A helical protein surface that mixes oily and polar side chains poses a problem of chemistry: a binder must bury nonpolar groups snugly without stranding polar ones away from water. Here the surface belongs to FlgE, the protein that builds the hook of the bacterial flagellum.

Target sequence: MSITSALFTGVSGLVNNGEAMNVIGNNIANVNTVGFKSARTLFSDMLSANMGNNSQIGRGVQIQKIDNVFGQSSFETTESSSDVAIQGSSFFALEGGLYSRAGAFRLNAAGDLVNPDGYKILDSSGAAINLGAGSTITKIDSTGTITYVNSSNATLSDKQLGVAIISDTGSLDKVGGTLFKYSGATAPTVIAANGTSEKIYSNALELSNVDLASQFVKMIVTQRAYSANSKTITTTDEMTQEVLNLKR

The binder is a 65-residue miniprotein with two helices joined by a loop.

Starting sequence: DELEELIEQVEKQLERMDKLKEILEEKEKNPEGNSKEILKQFKEQLEKYQEEFKKVLEVIERMRQ

Backbone model:
């Protein structure tokens, strides 16, 4: 079974490298996506140390986890008063138990504060924010308090953005775009930003934390591992052809 | 048995690479900032990987009989 084991090991390594390439490609595709948080593959310990024990040859690298990287990125200044960014480790809370670092918000026709996908943004008590049809946002301060002018030309400051501090970021699962869903036992509490360690900036958007140079280096490293696994498969094919020729 | 499992794994990776290629092609149509050349370079590398997976699939299928 050593020939079959070598083939299985080589193919398993190629599959894992393919997964790594898919993760790198997804990061690269989102380099310009507001609030995007990159992902990485976490490889299991190499089983190659067992190669010297005479029982297995060339066990491949096995991916144990795709991990999210939540490092804060820099901000881009914008002209929209409804564009916000968080300086800190918290997340915006959206309806449906969703969380995001992307703060490109707008008001829909009904006066709901929504993201580009149409999900409503939650206030500091966990309720969806509605400013009323025809309202205009004039200011969002460092605690997320929204000052707006309603359709009756009254200035109000009775709504506040909610943030969620998520200490177990390993329980955040990417569900598409910039959106995360929390899979832990206790849902995160939605609170107001404190204006210091968790600070809201208006007229700003957090950029993607993808570093293209880093992703390109990871692509090259993955290509080298791919070449090694491909050689293992080629060698196995050659040995299999040799065995078949001897039996003929 | 083992050969069929390997074929299934390789085919799954080819499908995922096709999906990723579609995403990259869509981003290439409307590149934001200066990412167009990097997207193109990554797509070219992805196509090279796909070709190698297809060669591996041919080897495995020859062994299956």
């Amino acid at each position: 079974m050593s020939i079959t084991s070598a083939l299985f090991t080589g193919v398993s390594g190629l599959v894992n490298n393919g997964e790594a390439m898919n993760v790198i490609g997804n990061n690269i595709a989102n380099v310009n996506t507001v609030g995007f948080k990159s992902a990485r593959t976490l490889f299991s310990d190499m089983l190659s140390a067992n190669m010297g024990n005479n029982s297995q040859i060339g066990r491949g690298v096995q991916i144990q986890k795709i991990d999210n990287v939540f490092g804060q990125s820099s901000f881009e200044t914008t002209e929209s008063s409804s564009d916000v960014a968080i300086q800190g480790s918290s997340f915006f809370a959206l309806e449906g138990g969703l969380y995001s670092r992307a703060g490109a918000f707008r008001l829909n026709a009904a006066g709901d504060l929504v993201n580009p996908d149409g999900y409503k943004i939650l206030d500091s008590s966990g309720a969806a924010i509605n400013l009323g049809a025809g309202s205009t946002i004039t200011k969002i301060d460092s605690t997320g308090t929204i000052t707006y002018v309603n359709s009756s030309n009254a200035t109000l400051s009775d709504k506040q953005l909610g943030v969620a501090i998520i200490s177990d970021t390993g329980s955040l699962d990417k569900v598409g775009g910039t959106l995360f869903k929390y899979s832990g036992a206790t849902a995160p509490t939605v609170i107001a930003a404190n204006g210091t360690s968790e600070k809201i900036y208006s007229n700003a958007l957090e950029l993607s934390n993808v570093d293209l140079a880093s992703q390109f280096v990871k692509m090259i490293v993955t290509q080298r591992a791919y070449s090694a696994n491909s050689k293992t498969i080629t060698t196995t094919d050659e040995m299999t052809q040799e065995v078949l020729n001897l039996k003929r | 048995d083992e050969l069929e499992e390997l074929i299934e794994q390789v085919e799954k990776q080819l499908e995922r690479m096709d999906k990723l290629k579609e995403i990259l092609e869509e981003k290439e149509k409307n590149p934001e900032g200066n990412s167009k050349e990097i997207l193109k370079q990554f797509k070219e590398q992805l196509e090279k990987y796909q070709e190698e997976f297809k060669k591996v699939l041919e080897v495995i299928e020859r062994m299956r009989q």

Every structure and outcome below comes from prediction, and none has been measured. Each trial alters the current lead, the best design so far. At the outset this is the starting design, which the model cannot place on the target with confidence.

Problem: What does Q13M+F42I, one change in each binder helix, do to the starting design?

Solution: The modelled interaction stays about the same. The binder still has no reliable placement, so there are no contacts to compare, and neither change is kept.

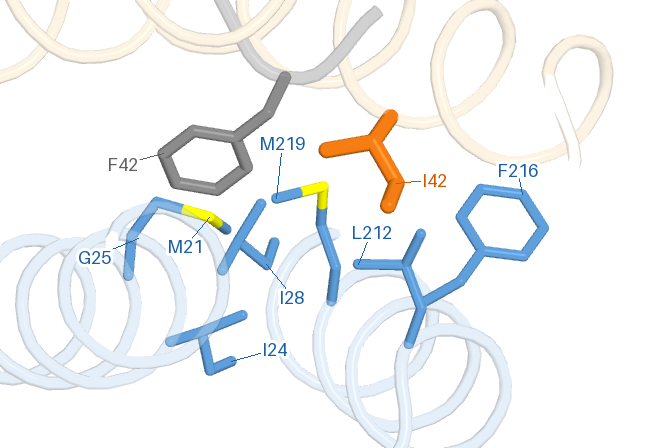
F42I near target I28, L212, F216 and M219, with the old side chain in gray, the new one in orange and target residues in blue. These views use one predicted model apiece and draw its polar contacts as dashes; some don't hold up in repeat predictions, and the text doesn't count them.

Problem: E32K reverses a charge in the binder's loop. What follows?

Solution: Little changes in the modelled interaction. The lysine rests against target N32, but this loop contact brings no clear gain, and the starting design remains the current lead.

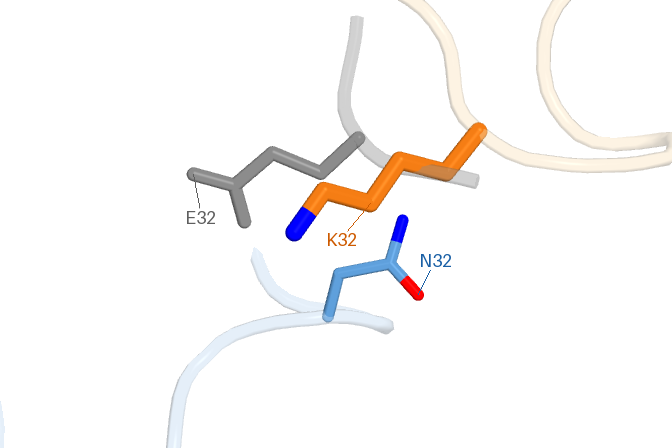
E32K beside target N32.

Problem: F42M+Y49M replaces two aromatic residues in the second helix with methionines. How does the design fare?

Solution: The modelled interaction gets stronger, and a credible pose appears. Binder M42 nestles among target I28, L212, Q215, F216 and M219, while binder M49 meets target M21, Q223 and Y226. Flexible nonpolar chains may fit where rigid rings could not, though the credit cannot be divided. Both changes enter the current lead.

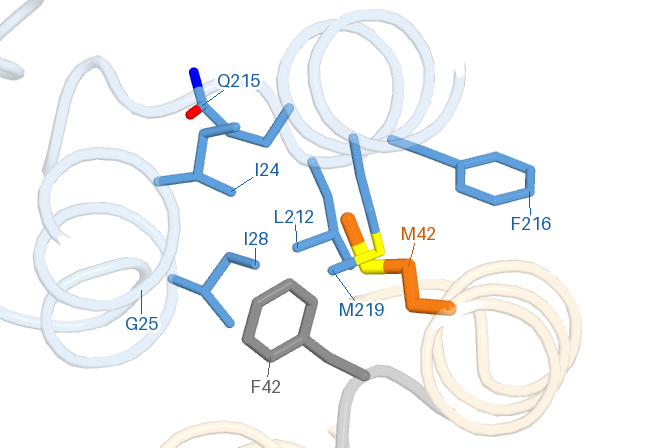
F42M among target I28, L212, Q215, F216 and M219.

Problem: What happens when L39E puts an acid in the second helix?

Solution: The modelled interaction gets weaker. Binder L39 lies against target L212, whereas the glutamate variant has no dependable pose. A charge is probably a poor neighbour for that oily side chain, and the leucine stays.

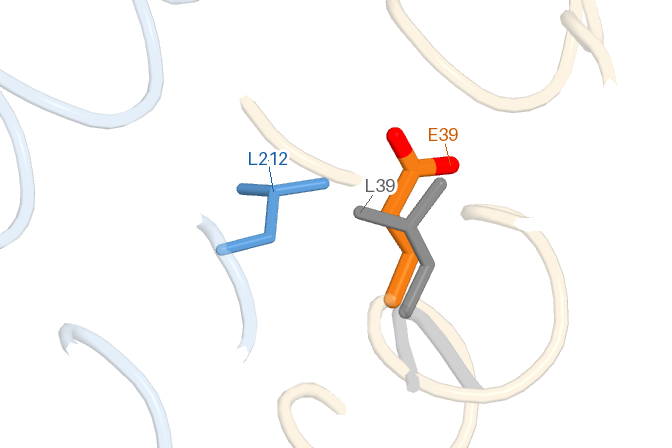
L39E next to target L212.

Problem: Q45I exchanges an amide for a branched hydrocarbon midway along the second helix. What is the result?

Solution: A stronger modelled interaction results. Binder Q45 makes a hydrogen bond to target Q223; isoleucine gives that up but packs against both Q223 and F216 of the target. Covering the aromatic ring appears to be worth more than a hydrogen bond that water could also supply. Q45I is carried forward.

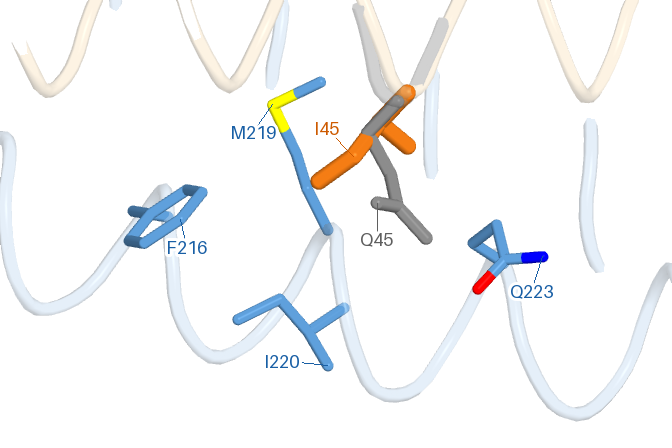
Q45I with target F216, M219, I220 and Q223.

Problem: Q13V+F53Q makes a first-helix position nonpolar and a second-helix position polar. How does the pair perform?

Solution: Together they strengthen the modelled interaction. Binder V13 keeps the glutamine's contact with target V15 and adds G18, where the lack of a side chain allows close approach. Binder Q53 loses the phenylalanine's contact with target L14 but stays against target Y226 and adds hydrogen bonding to it, including through backbone.

Elsewhere, binder I23 reaches target G25, binder M63 moves from target I3 to D237, and binder L46 leaves target M219. Either change could drive the gain, and both are kept.

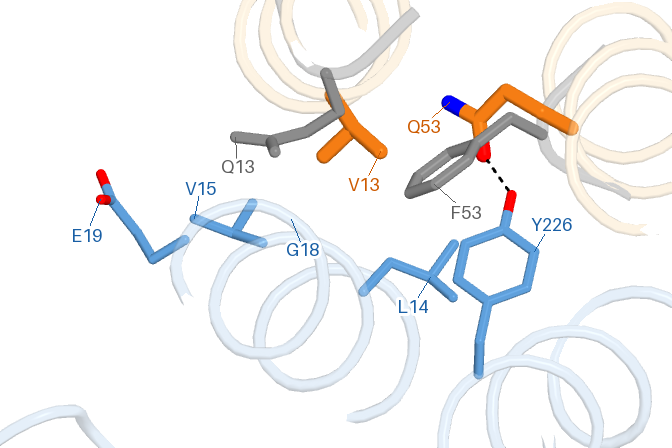
Q13V and F53Q with target L14, V15, G18 and Y226.

Problem: What comes of Q9E, which turns an amide into an acid early in the first helix?

Solution: The modelled interaction is essentially unchanged. Binder Q9 lies on target V11 and V15, while glutamate only grazes V15. That packing seems to contribute little, and the current lead stands.

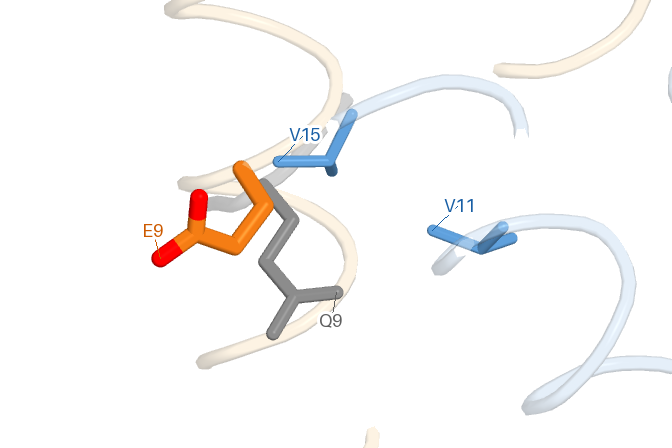
Q9E near target V11 and V15.

Problem: L3M+S35H+E52R alters the start of the first helix and two sites in the second. What is the effect?

Solution: The modelled interaction grows stronger. Binder position 3 makes no lasting contact with either residue. Binder H35 settles on target L212, which serine only brushes. Binder R52 retains the glutamate's hydrogen bond to target S227, and its longer chain lies along target Y226 and S230.

Binder M17 and L39 also pick up target M21 and L212 respectively, while binder V56 loses target L14. Broader coverage is a plausible cause, but no change is tested alone. All three join the current lead.

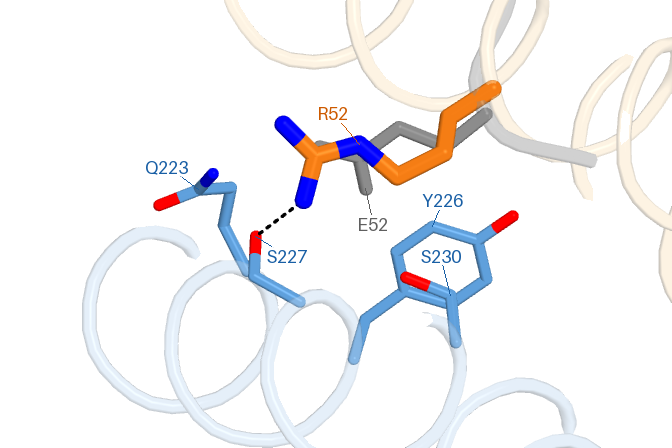
E52R beside target Y226, S227 and S230.

Problem: I23A+H35Y shrinks a side chain late in the first helix and enlarges one early in the second. What happens?

Solution: The modelled interaction gets much weaker. Binder I23 spans target G25, I28 and A29, but alanine reaches only G25. Tyrosine touches target L212 as histidine does, and new contacts from binder L20 to target I24 and M219 do not rescue the design. A gap at position 23 is the likelier cause, although the tyrosine may contribute. Both changes are dropped.

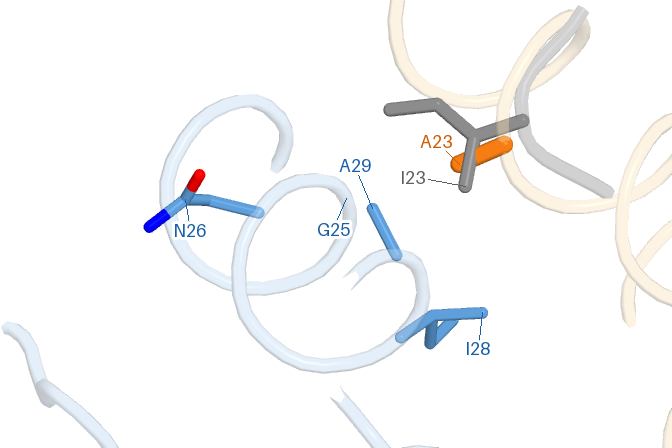
I23A facing target G25, I28 and A29.

Problem: How does the design respond to K19M in the first helix with I45L+I60M in the second?

Solution: There is no real shift in the modelled interaction. Binder K19 only skims target N22 and N26, and methionine finds no steady partner. Leucine at 45 preserves the packing on target F216, M219 and Q223 and adds I220. Methionine at 60 adds target V11 to I233, while binder Q9 loses target V15. These positions seem to tolerate similar nonpolar residues, but the current lead is unchanged.

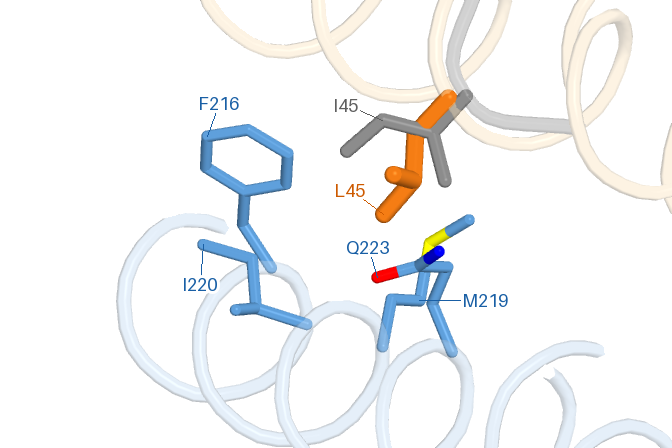
I45L against target F216, M219, I220 and Q223.

Problem: I38W+V59D brings a large ring and an acid into the second helix. What does this do?

Solution: The modelled interaction holds roughly level. Tryptophan keeps the isoleucine's contacts with target A213 and F216 but loses L212. Aspartate forms a hydrogen bond to target T234, yet sits close to the like charge of target D237, which valine simply rests against.

Binder L20 and L46 gain target M219, and binder M49 makes a backbone hydrogen bond to target Y226. Gains and costs may cancel, and neither change is adopted.

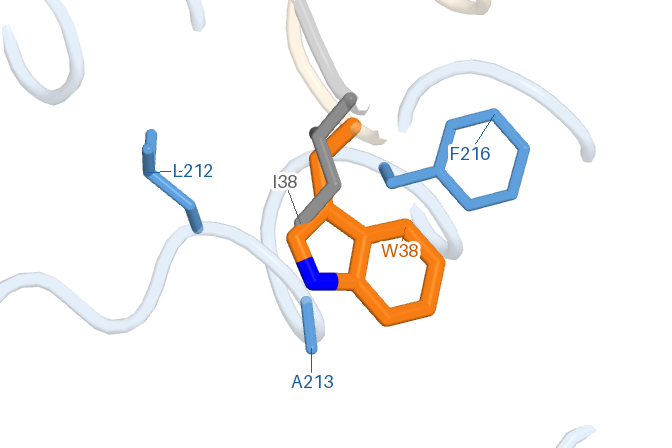
I38W near target L212, A213 and F216.

Problem: V13A+R16E trims one side chain and reverses a charge along the first helix. What is the outcome?

Solution: The modelled interaction weakens sharply. Alanine loses the valine's hold on target V15 and only brushes L14 and G18. Binder R16 forms a salt bridge with target E19; glutamate cannot, and lies against target G18 and N22. Binder M17 also loses target M21, though binder V56 and V59 gain target L14 and I233 respectively. Poorer packing, an acid near E19, or both could be responsible. The pair is discarded.

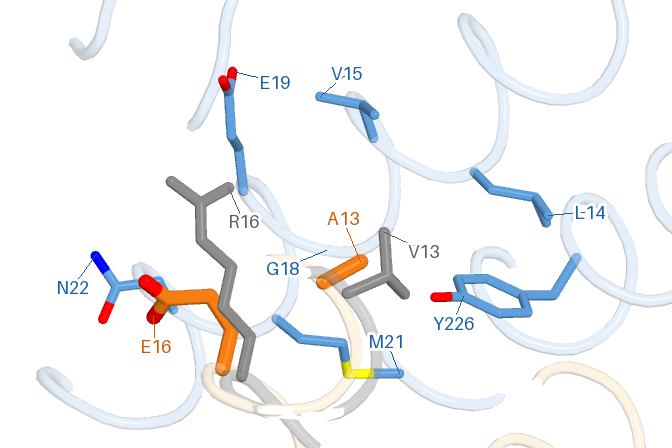
R16E and V13A with target L14, V15, G18, E19 and N22.

Problem: What does R16S, a small polar residue at the same first-helix position, do on its own?

Solution: It makes the modelled interaction stronger. Serine gives up the salt bridge to target E19, stays against target G18 and forms a hydrogen bond to target N22. Binder L20 and L46 now reach target M219, so the smaller residue may let the helices seat better. Losing the salt bridge is therefore unlikely to explain the previous trial by itself. R16S passes into the current lead.

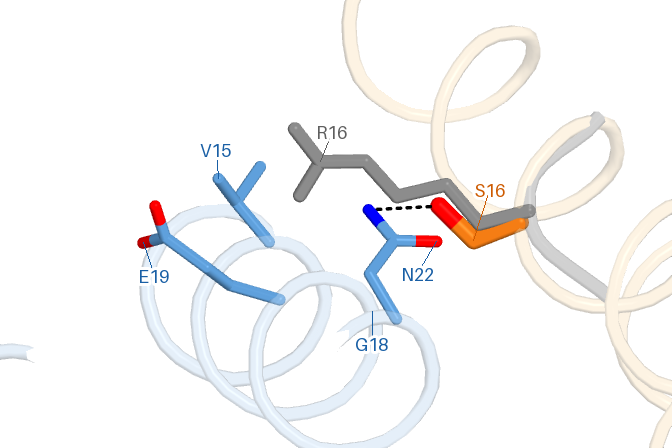
R16S with target G18, E19 and N22.

Problem: Q9M places a nonpolar chain early in the first helix. How does it compare?

Solution: The modelled interaction comes out about even. Methionine adds target F8 and S12 to the glutamine's V11 and V15, and binder E2 and E5 reach target T4 and F8 respectively. The extra contacts do not explain the flat result, though it agrees with Q9E in suggesting a permissive position. Q9 stays.

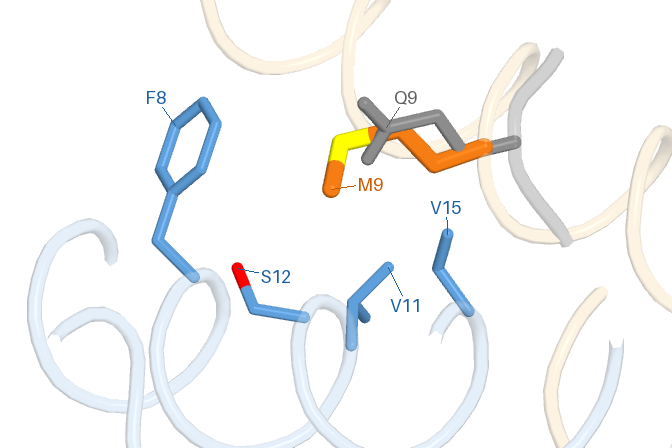
Q9M among target F8, V11, S12 and V15.

Problem: M49L swaps one nonpolar residue for another in the second helix. What follows?

Solution: A weaker modelled interaction follows. Leucine still touches target Q223 and Y226 but misses target M21. Methionine's longer, unbranched chain probably reaches across the site in a way that leucine cannot, and M49 is retained.

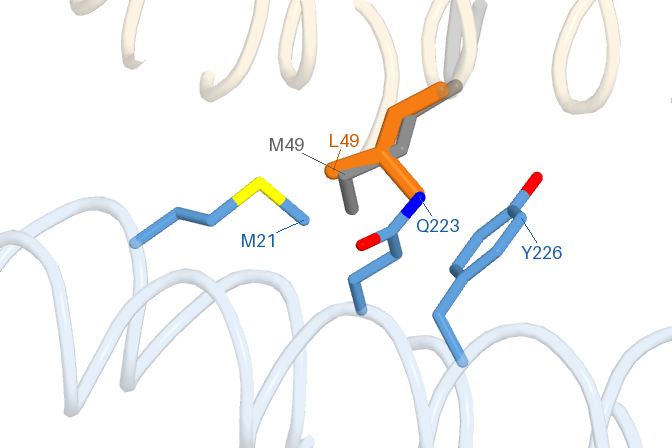
M49L with target M21, Q223 and Y226.

Problem: E5L+E58A removes an acid from each helix. What is the effect?

Solution: The modelled interaction hardly moves. Neither glutamate has a steady target partner, nor does the new alanine. The leucine finds target I57, outside the main site, with no evident benefit. The current lead stays as it is.

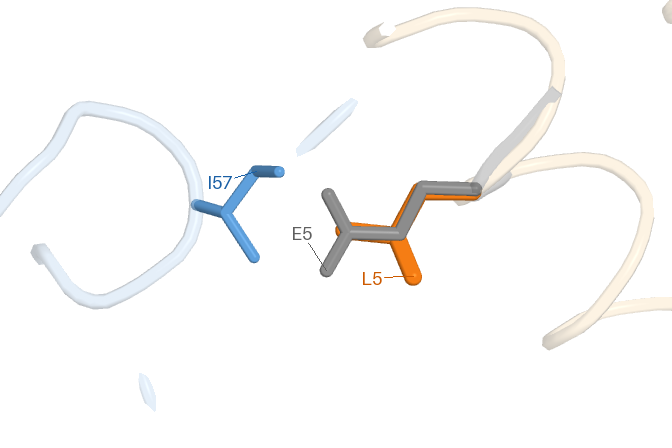
E5L beside target I57.

Problem: H35F+Q41E+L46N puts an aromatic ring, an acid and an amide along the second helix. How does the design fare?

Solution: The modelled interaction becomes far weaker, and the binder adopts a different pose. Phenylalanine still touches target L212, but glutamate loses the glutamine's contact with target F216. Asparagine lies by target G25, whereas leucine packs on M219. Greater polarity beside this oily patch may dislodge the helix, though no single change can be blamed. None is kept.

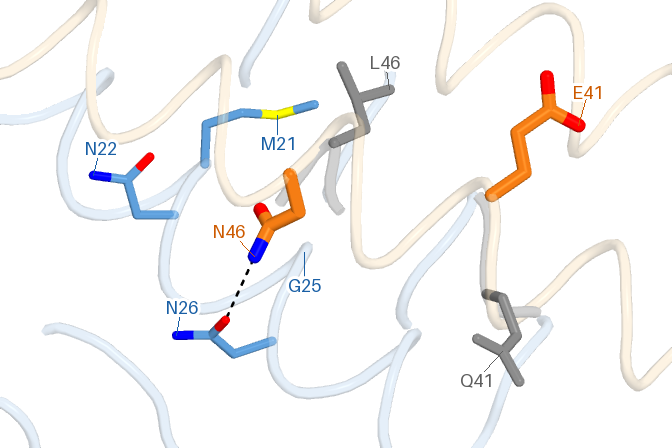
L46N and Q41E near target M21, N22, G25 and N26, with the old binder laid onto the new pose.

The best design overall is the one produced by the R16S trial. It carries L3M+Q13V+R16S+S35H+F42M+Q45I+Y49M+E52R+F53Q, has a confidently predicted interface, and shows a far stronger modelled interaction than the starting design.

Final sequence: DEMEELIEQVEKVLESMDKLKEILEEKEKNPEGNHKEILKQMKEILEKMQERQKKVLEVIERMRQ

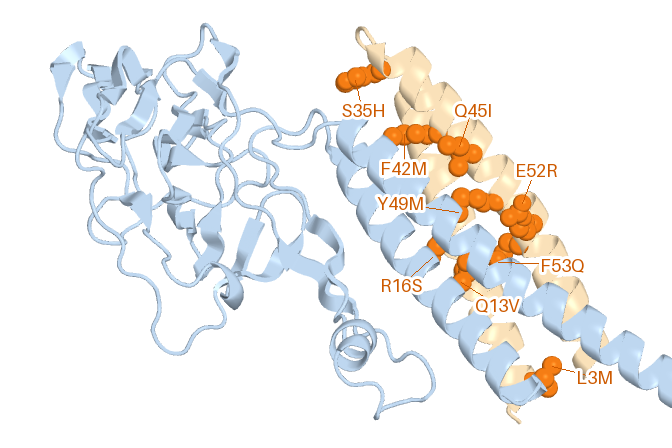
The final complex, with the target in pale blue, the binder in pale orange and side chains that differ from the start as orange spheres.

The predictions favor a nonpolar core on the binder's second helix, facing target M21, I28, L212, F216, M219 and Y226. Single changes support leucine at binder position 39, a branched hydrocarbon at 45 and methionine at 49. Combined changes also point to methionine at 42 and leucine at 46.

On the first helix, the predictions favor a small polar residue at binder position 16, facing target G18 and N22, and, less certainly, valine at 13 and isoleucine at 23. Binder Q53 and R52 offer hydrogen bonds to target Y226 and S227, and binder H35 covers target L212, though none is tested alone.

The changes to avoid are an acid at binder position 39 and leucine at 49. Alanine at 13 or 23, an acid at 16 or 41, a larger ring at 35 and asparagine at 46 are suspect, since each appears only in a combination predicted to bind much more weakly. Extra contacts at the edges, from binder positions 5, 9 and 32, bring no clear predicted gain.